# Design review: a nanobody against FliT

The target was the flagellar protein FliT from Bacillaceae: MNRLLPIYQLTESMKLLLLQDITLNNREEIIRLFHEKMEERGKLLEAMVPPYTEEEDELGRIVVQMNQEIEKKMNRLFMDLKNEMKQVQQQKKSTTSYSNPYKNVQGLDGMFLDQKK

The starting binder was a 122-residue nanobody: QVQLQESGGGSVQAGGSLKLSCAASGRTSSIYIMGWFRQAPGQDREFVATINRRGYTAYADSVKGRFTISRDNAKNTGYLQMNSLKPEDTAVYYCAALTNQLAFREDAYDYWGQGTQVTVSS

In silico complex, binder last:
């Protein structure tokens, strides 16, 4: 049994979610669904322990590759959101607090590989 | 970023027991998996045992039933209880840590201790 298969399937669904046309109308929902999938994948990852089989290693390399693509897409999405919030703040002089609905997406900090740090 | 220090090595007669410790310091919250490896003179380093943050374990066939890996997350310390020791267990034992949750390869351990000698006399 390949223990990476459900992790692969979740990672693929995360990638497909981000391949949609992301608009102002669907962005918040897409991010919410992405976060839910990240949480589910995190639970599966918590049960993983080496050593791994050759089949698991092979599938795991594909998961890593897809995750890198996902990381790039999410970074662009986050930067776009940050720029939008910056523009809104620059147009207002009040001390009104702005709430970033995406600031607590836990998986963004823990999703990416720390391969070189 | 993470430093590992082994202790508890020494000499014991066959059939005896030793408990190794691996104290971690630095960014210890990033440690996902702790492992023990060993290397006898003239041999390649070999896997002994691993434990993940949730307590799931795996062992080399040669040590199953005799060795027990554990960790104390509050003390940032891993342990290897070695019972029923054999002369074949003689080696330098290394603690290792894996901080990348998506590294699904045997050689992905990022940090290694300096090793502690275990000698089992017949």
């Amino acid at each position: 049994m390949n223990r990476l298969l459900p992790i692969y399937q979740l990672t693929e669904s995360m990638k497909l979610l981000l391949l949609q046309d992301i608009t102002l109308n669907n962005r918040e929902e897409i991010i919410r669904l992405f976060h839910e999938k990240m949480e589910e994948r995190g639970k599966l990852l918590e049960a993983m322990v080496p050593p791994y089989t050759e089949e698991e290693d092979e599938l795991g390399r594909i998961v890593v590759q897809m995750n890198q693509e996902i990381e790039k897409k999410m970074n662009r999405l986050f930067m776009d959101l940050k720029n939008e919030m910056k523009q809104v703040q620059q147009q207002k002089k009040s001390t009104t607090s702005y709430s970033n609905p995406y600031k607590n997406v836990q998986g963004l900090d823990g999703m990416f590989l720390d391969q070189k740090k | 970023q993470v430093q590992l220090q082994e202790s508890g090595g020494g000499s014991v007669q066959a059939g005896g027991s030793l408990k190794l410790s691996c104290a971690a310091s630095g960014r210890t919250s990033s440690i996902y998996i702790m492992g023990w490896f060993r290397q006898a003179p003239g041999q390649d380093r070999e896997f002994v045992a691993t434990i993940n943050r949730r307590g799931y374990t795996a062992y080399a066939d040669s040590v199953k039933g005799r060795f027990t890996i554990s960790r104390d997350n509050a003390k940032n310390t891993g342990y290897l209880q070695m019972n029923s020791l054999k002369p074949e267990d003689t080696a330098v034992y290394y603690c290792a840590a894996l901080t990348n949750q998506l590294a699904f390869r045997e050689d992905a351990y990022d940090y290694w201790g300096q090793g502690t000698q275990v000698t089992v006399s017949s």

The site on FliT comprised a helical stretch from Arg41 to Ala47, a loop from Met48 to Tyr52, a second helical stretch from Asp57 to Asn67, and Leu4. Residues are numbered sequentially along each chain, not by an antibody scheme.

Nothing was measured experimentally; all structures and binding effects are computed predictions. Each trial was compared with the parent sequence, meaning the best design up to that point. Edits always refer to the binder.

## 1. Alanine in place of Thr57

Thr57, in CDR2, only grazed the target's Val49. Relative to the parent sequence, alanine made the predicted interaction stronger, and the edit was kept. Ala57 grazed Val49 too, so the contacts did not explain the gain.

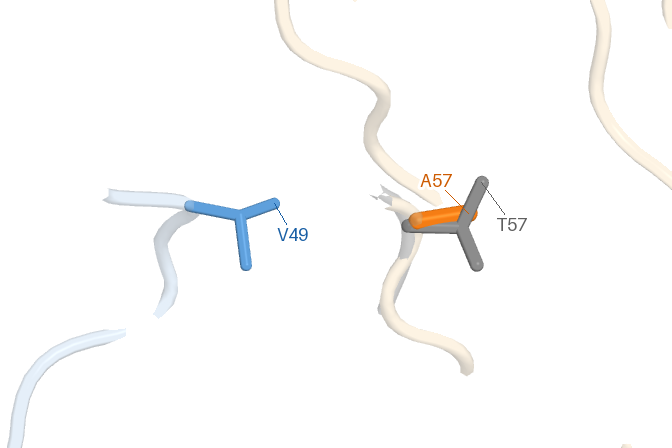
Alanine in place of Thr57 near the target's Val49, with the old side chain gray, the new one orange and target residues blue. In every panel, a dashed line is a polar contact in that particular model; a bond that most other predictions lack is treated as absent in the text.

## 2. Lysine in place of Ile51

Ile51, in CDR2, made no lasting contact with FliT. Lysine yielded a binder predicted to grip the target far less firmly, with no reliable binding pose. This position usually faces into a nanobody's core, where a charge could disturb the support for CDR2.

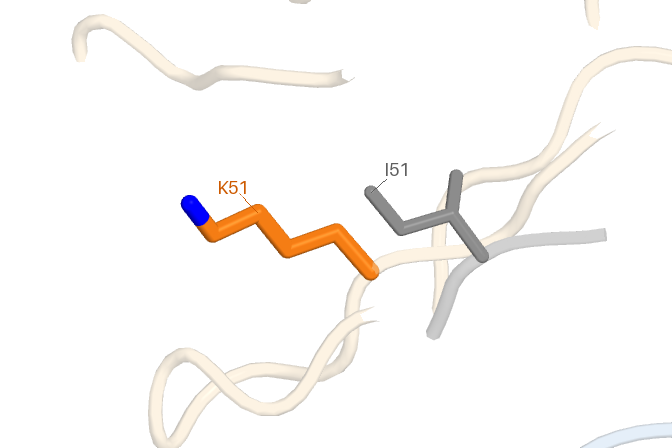
Lysine in place of Ile51, with no target residue near enough to draw.

## 3. Valine in place of Thr50

The binder's Thr50, in CDR2, lay against the target's Pro50 and hydrogen-bonded to its backbone. With valine, the complex was predicted to form less readily, and its pose was uncertain. Valine has threonine's shape but lacks its hydroxyl, which suggested that the hydrogen bond mattered.

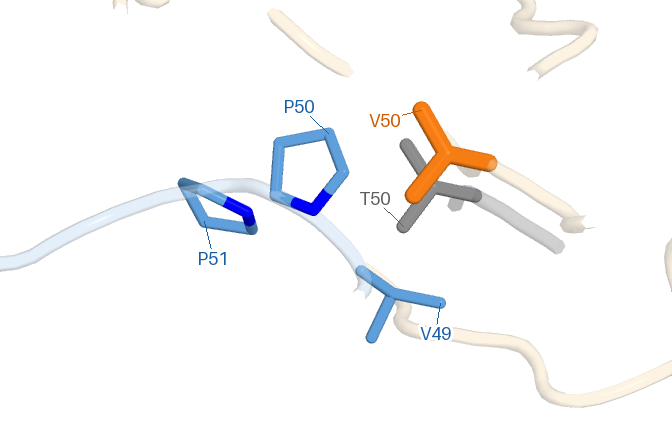
Valine in place of Thr50, beside the target's Val49, Pro50 and Pro51.

## 4. Glutamate in place of Arg54, arginine in place of Tyr56

In CDR2, Arg54 rested on the target's Glu46 and Tyr56 on its Ala47. The variant's predicted affinity came out far behind the parent's. No dependable pose emerged. Glutamate may have been repelled by Glu46, but the two edits could not be judged separately.

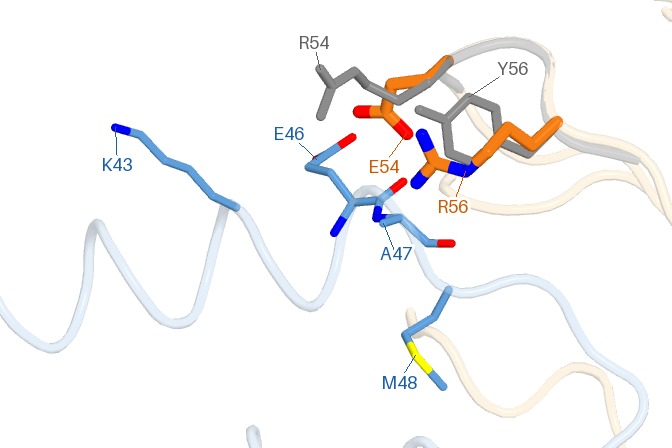
Glutamate at 54 and arginine at 56, overlaid on the parent's pose near the target's Lys43, Glu46, Ala47 and Met48.

## 5. Threonine in place of Ile33, lysine in place of Arg54

Ile33, in CDR1, met the target's Pro50, while Arg54 met its Glu46. Together the edits weakened the predicted interaction.

Both new residues kept those partners, but the pose moved. New contacts formed with the target's Val49, Glu46 and Asp114, while the binder's Leu102 left Asn67 and its Phe104 left Leu45. The shift may have loosened CDR3, though neither edit could be singled out.

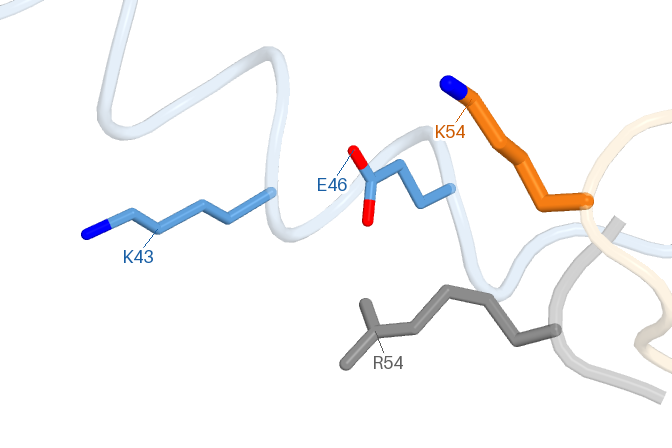
Lysine in place of Arg54, near the target's Lys43 and Glu46.

## 6. Histidine in place of Tyr32, phenylalanine in place of Gln101

Tyr32, in CDR1, brushed the target's Glu46. Gln101, in CDR3, lay against the target's Leu45 and hydrogen-bonded to Glu46. The pair yielded a binder expected to grip less firmly.

His32 had no stable contact. Phe101 kept Leu45 and reached Gly110 and Leu113 in the target's tail, forming a backbone hydrogen bond with the latter. The binder's Leu102 and Phe104 again lost Asn67 and Leu45, while picking up Leu4 and Asp57. The new contacts apparently did not repay the losses, which included the bond to Glu46.

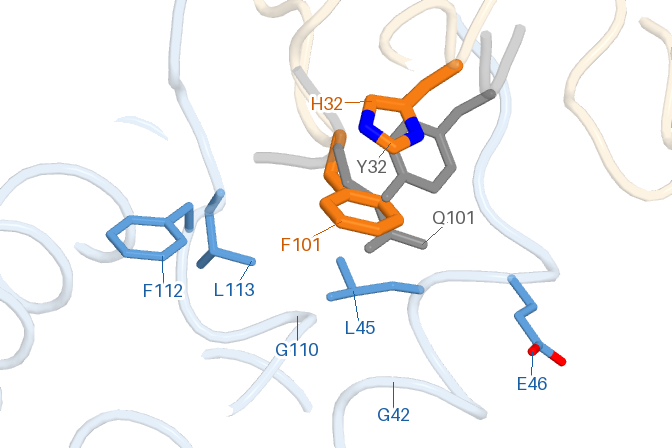
Phenylalanine at 101 and histidine at 32, with the target's Leu45, Glu46, Gly110 and Leu113.

## 7. Glycine in place of Arg105

Arg105, in CDR3, leaned on the target's Asp57 but also lay close to its positively charged Arg61. With glycine, the modelled complex formed far more readily, and the edit was carried forward.

The backbone of Gly105 hydrogen-bonded to Asp57. The neighboring Phe104 gained the target's Val64 and lost Leu45, and the binder's Thr50 no longer packed against Pro50. Removing a bulky, positive side chain probably relieved repulsion and let CDR3 settle against the helix.

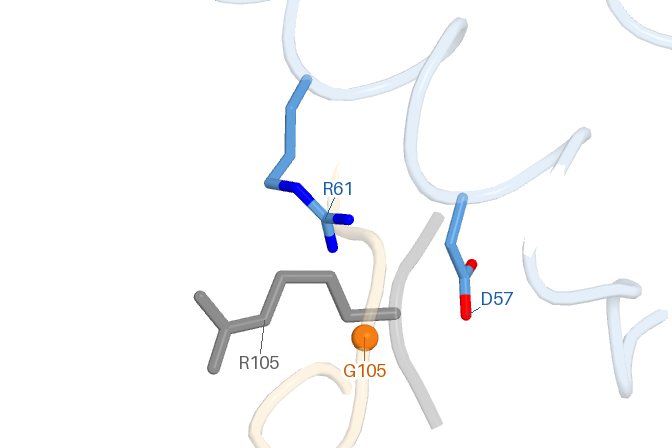
Glycine in place of Arg105, beside the target's Asp57 and Arg61.

## 8. Arginine in place of Leu102

Leu102, in CDR3, sat against the target's Leu45 and Asn67. The arginine variant came out far behind in predicted affinity.

Arg102 merely skimmed the target's Met111, and the binder shifted. Its Gln101 lost both Leu45 and Glu46, and the salt bridge to Glu46 passed from Arg53 to Arg54. A long, charged side chain seemed unsuited to the largely nonpolar spot that leucine had filled.

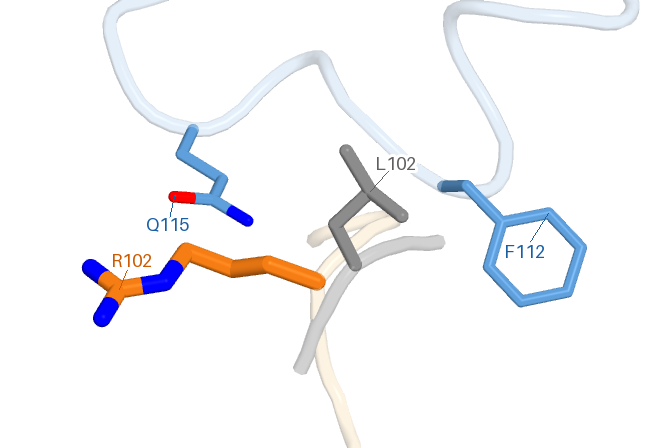
Arginine in place of Leu102 near the target's Phe112 and Gln115, with the parent overlaid on the variant's pose.

## 9. Tyrosine in place of Arg53, phenylalanine in place of Gly105

Arg53, in CDR2, formed a salt bridge with the target's Glu46, and Gly105 bonded through its backbone to Asp57. These edits made the predicted interaction much weaker and left the pose unresolved. Losing the charge pair, crowding the helix with a ring, or both could have been responsible.

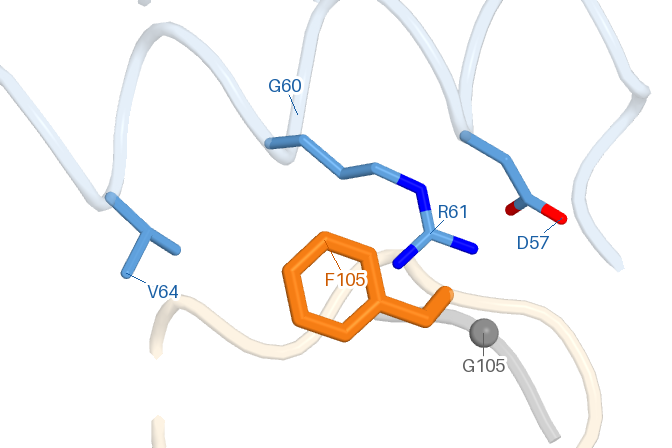
Phenylalanine in place of Gly105, with the target's Asp57, Gly60, Arg61 and Val64.

## 10. Glycine in place of Phe104

Phe104, in CDR3, nestled among the target's Leu4, Tyr52, Asp57, Gly60 and Val64. Glycine yielded a binder with a far looser predicted grip.

Gly104 only skirted the target's loop and Asp57. The pose changed, and although Gln101 found new hydrogen bonds, the binder lost its salt bridge and hydrogen bond to Glu46 and its contact with Asn67. The ring probably anchored the interface by filling the hollow over Gly60, which has no side chain.

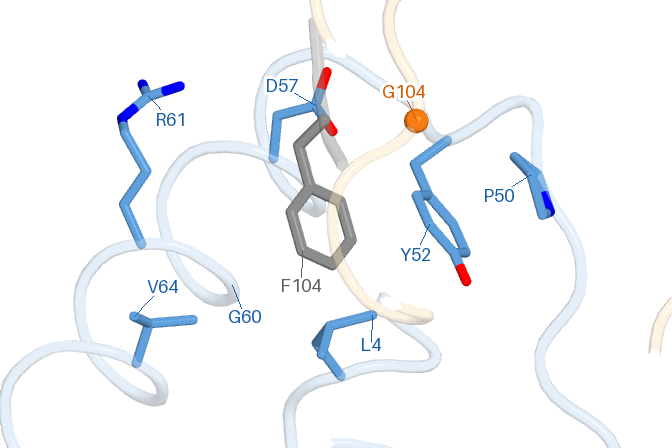
Glycine in place of Phe104, among the target's Leu4, Tyr52, Asp57, Gly60 and Val64.

## 11. Lysine in place of Ala58, arginine in place of Gly105

Ala58, in CDR2, lightly touched the target's Val49, Pro50 and Pro51, while Gly105 bonded to Asp57. After these edits, the complex was predicted to form much less readily.

Lys58 packed against Val49 and Pro51 but approached the target's Arg3, a like charge. Arg105 lost the backbone bond. Because this reversed trial 7, the arginine alone could account for the decline, and the lysine's share remained unknown.

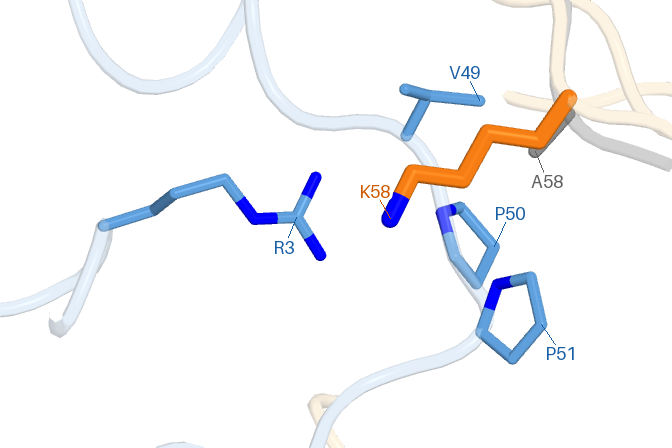
Lysine in place of Ala58, near the target's Arg3, Val49, Pro50 and Pro51.

## 12. Serine in place of Asn52, phenylalanine in place of Leu102

Asn52, in CDR2, hydrogen-bonded to the backbone of the target's Glu46 and Met48. Leu102 contacted its Leu45 and Asn67. Predicted affinity came out far behind, with no trustworthy pose. Serine may have been too short to make both bonds, or phenylalanine too large for leucine's space.

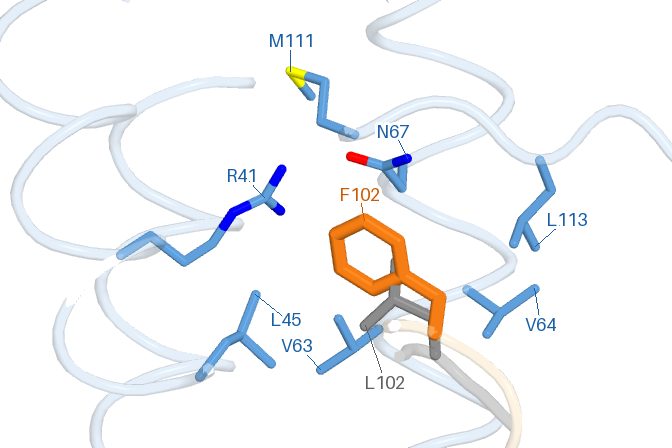
Phenylalanine in place of Leu102, with the target's Arg41, Leu45, Val63, Val64 and Asn67.

## 13. Threonine in place of Tyr109

Tyr109, in CDR3, had only a glancing contact with the target's Pro50. Threonine made the predicted interaction much weaker. It had no persistent contact, but so small a loss hardly explained the result. The tyrosine may have braced CDR3 from within the binder.

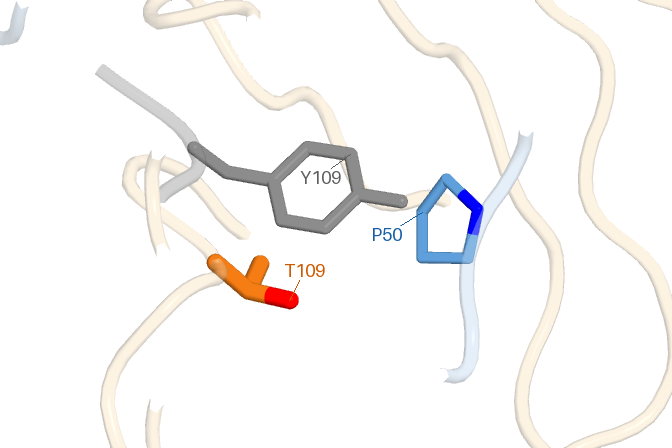
Threonine in place of Tyr109, near the target's Pro50.

## 14. Phenylalanine in place of Tyr32

In this parent, Tyr32 rested against the target's Glu46. Phenylalanine yielded a binder predicted to grip about as firmly, and the parent was retained. The ring kept its contact with Glu46, suggesting that the hydroxyl contributed little.

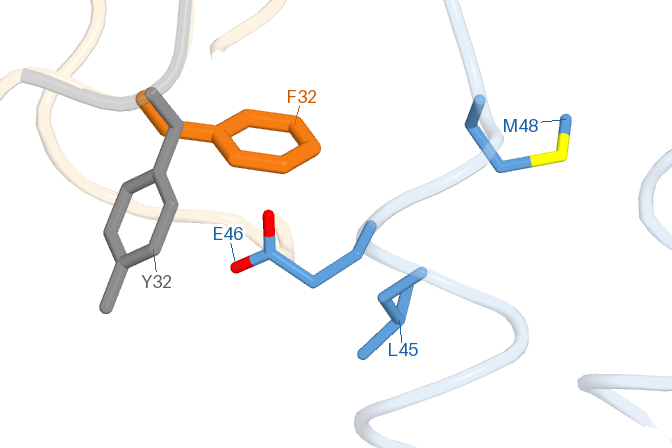
Phenylalanine in place of Tyr32, beside the target's Leu45, Glu46 and Met48.

## 15. Asparagine in place of both Gln101 and Phe104

Gln101 engaged the target's Leu45 and Glu46, and Phe104 filled the hollow over its Gly60. With two asparagines, the modelled complex formed far less readily.

The pose shifted, and both new residues hydrogen-bonded to the target's Tyr52. Asn104 no longer reached Leu4, Gly60 or Val64, and the binder's Gly105 lost its bond to Asp57. As in trial 10, losing the ring was a likely cause, although shortening residue 101 may have contributed.

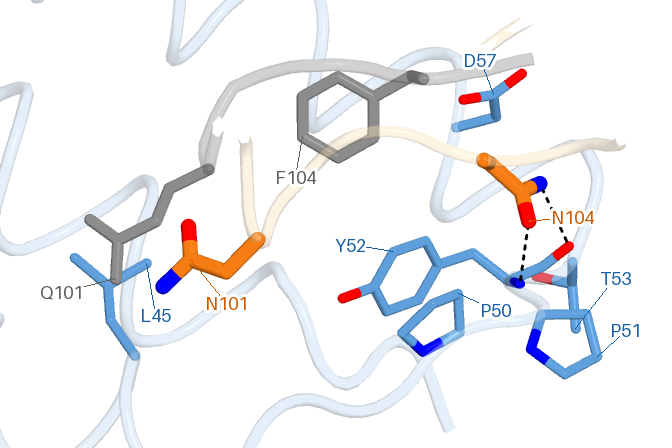
Asparagines at 101 and 104 near the target's Leu45, Pro51, Tyr52 and Asp57, with the parent overlaid on the variant's pose.

## 16. Glycine in place of Tyr56, isoleucine in place of Leu98

Tyr56 lay against the target's Ala47, while Leu98, in CDR3, had no regular contact with FliT. The variant's predicted affinity came out ahead, and both edits entered the parent sequence.

Gly56 just brushed the target's Val49, and Ile98 its Pro50. These faint contacts did not explain the gain. Either edit might have eased the shape of its loop, but neither was tested alone.

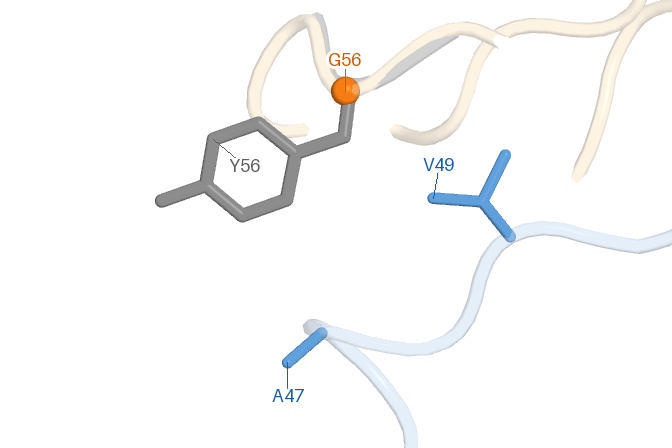
Glycine in place of Tyr56, near the target's Ala47 and Val49.

## 17. Tryptophan in place of Gln101

Gln101 still packed against the target's Leu45 and hydrogen-bonded to Glu46. Tryptophan made the predicted interaction much weaker.

Trp101 touched the target's Arg41, Leu45 and Met111 and bonded to the Met111 backbone, but it gave up Glu46. The phenylalanine and asparagine variants had lost that bond too, suggesting that glutamine's reach and polar tip together suited this position.

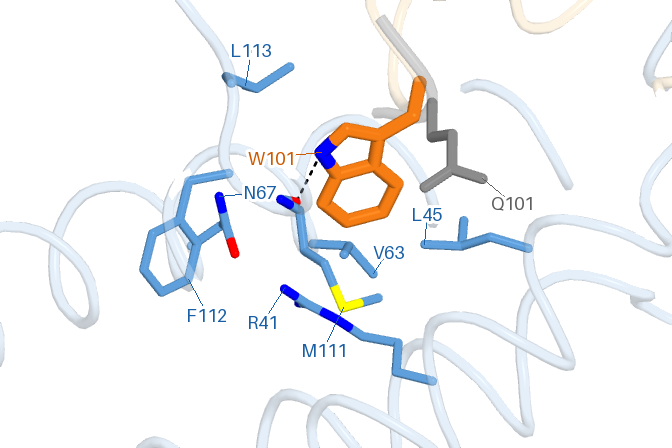
Tryptophan in place of Gln101, with the target's Arg41, Leu45, Met111 and Leu113.

## 18. Methionine in place of Ile33, phenylalanine in place of Gly56

Ile33 sat on the target's Pro50, and Gly56 was in faint contact with its Val49. The pair yielded a binder expected to grip far less firmly.

Met33 reached both Val49 and Pro50, and Phe56 restored packing against Ala47. However, the binder's Thr50 traded its hydrogen bond to Pro50 for simple packing. That loss echoed trial 3 and may have outweighed the added contacts, though either edit could have caused it.

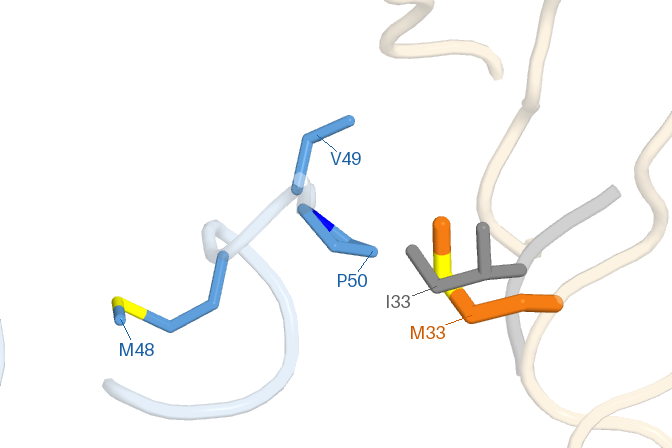
Methionine in place of Ile33, beside the target's Met48, Val49 and Pro50.

## The best design and what FliT wants

The best design came from trial 16: QVQLQESGGGSVQAGGSLKLSCAASGRTSSIYIMGWFRQAPGQDREFVATINRRGGAAYADSVKGRFTISRDNAKNTGYLQMNSLKPEDTAVYYCAAITNQLAFGEDAYDYWGQGTQVTVSS

It carried glycine in place of Tyr56, alanine in place of Thr57, isoleucine in place of Leu98 and glycine in place of Arg105. Its predicted binding was far stronger than the starting nanobody's, and its interface was modelled with confidence.

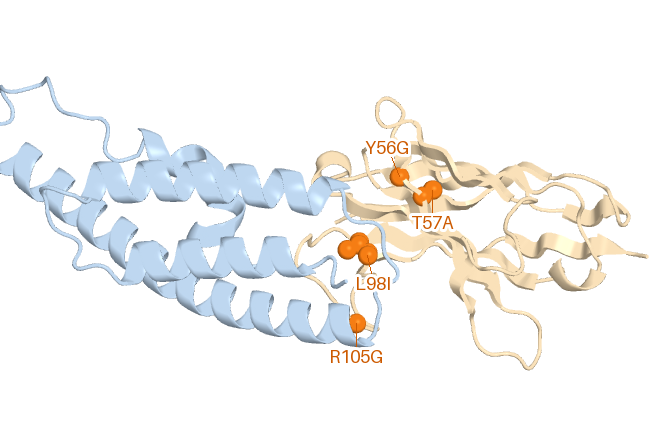
The final complex, with FliT pale blue, the binder pale orange and side chains that differ from the start as orange spheres.

The predictions favored an interface anchored by CDR3: an aromatic ring at 104 in the hollow bounded by the target's Leu4, Tyr52, Gly60 and Val64, leucine at 102 against Leu45 and Asn67, and glutamine at 101 reaching Glu46. Glycine at 105, bonding to Asp57 without placing a charge beside Arg61, gave the largest gain.

Along the target's loop, they favored keeping the backbone hydrogen bonds from the binder's Thr50 and, less certainly, Asn52. The preferred design also kept Arg53 and Arg54 beside the target's Glu46 and Ile33 on its Pro50, although these were only tested in paired edits. Tyrosine or phenylalanine served at 32, and small residues were accommodated at 56 and 57.

The predictions argued against charge at 51 or 102, bulk at 105, a small side chain at 104, and large rings at 101 that traded Glu46 for the target's tail. They also favored leaving Ile51 and Tyr109 intact, despite how little either touched FliT.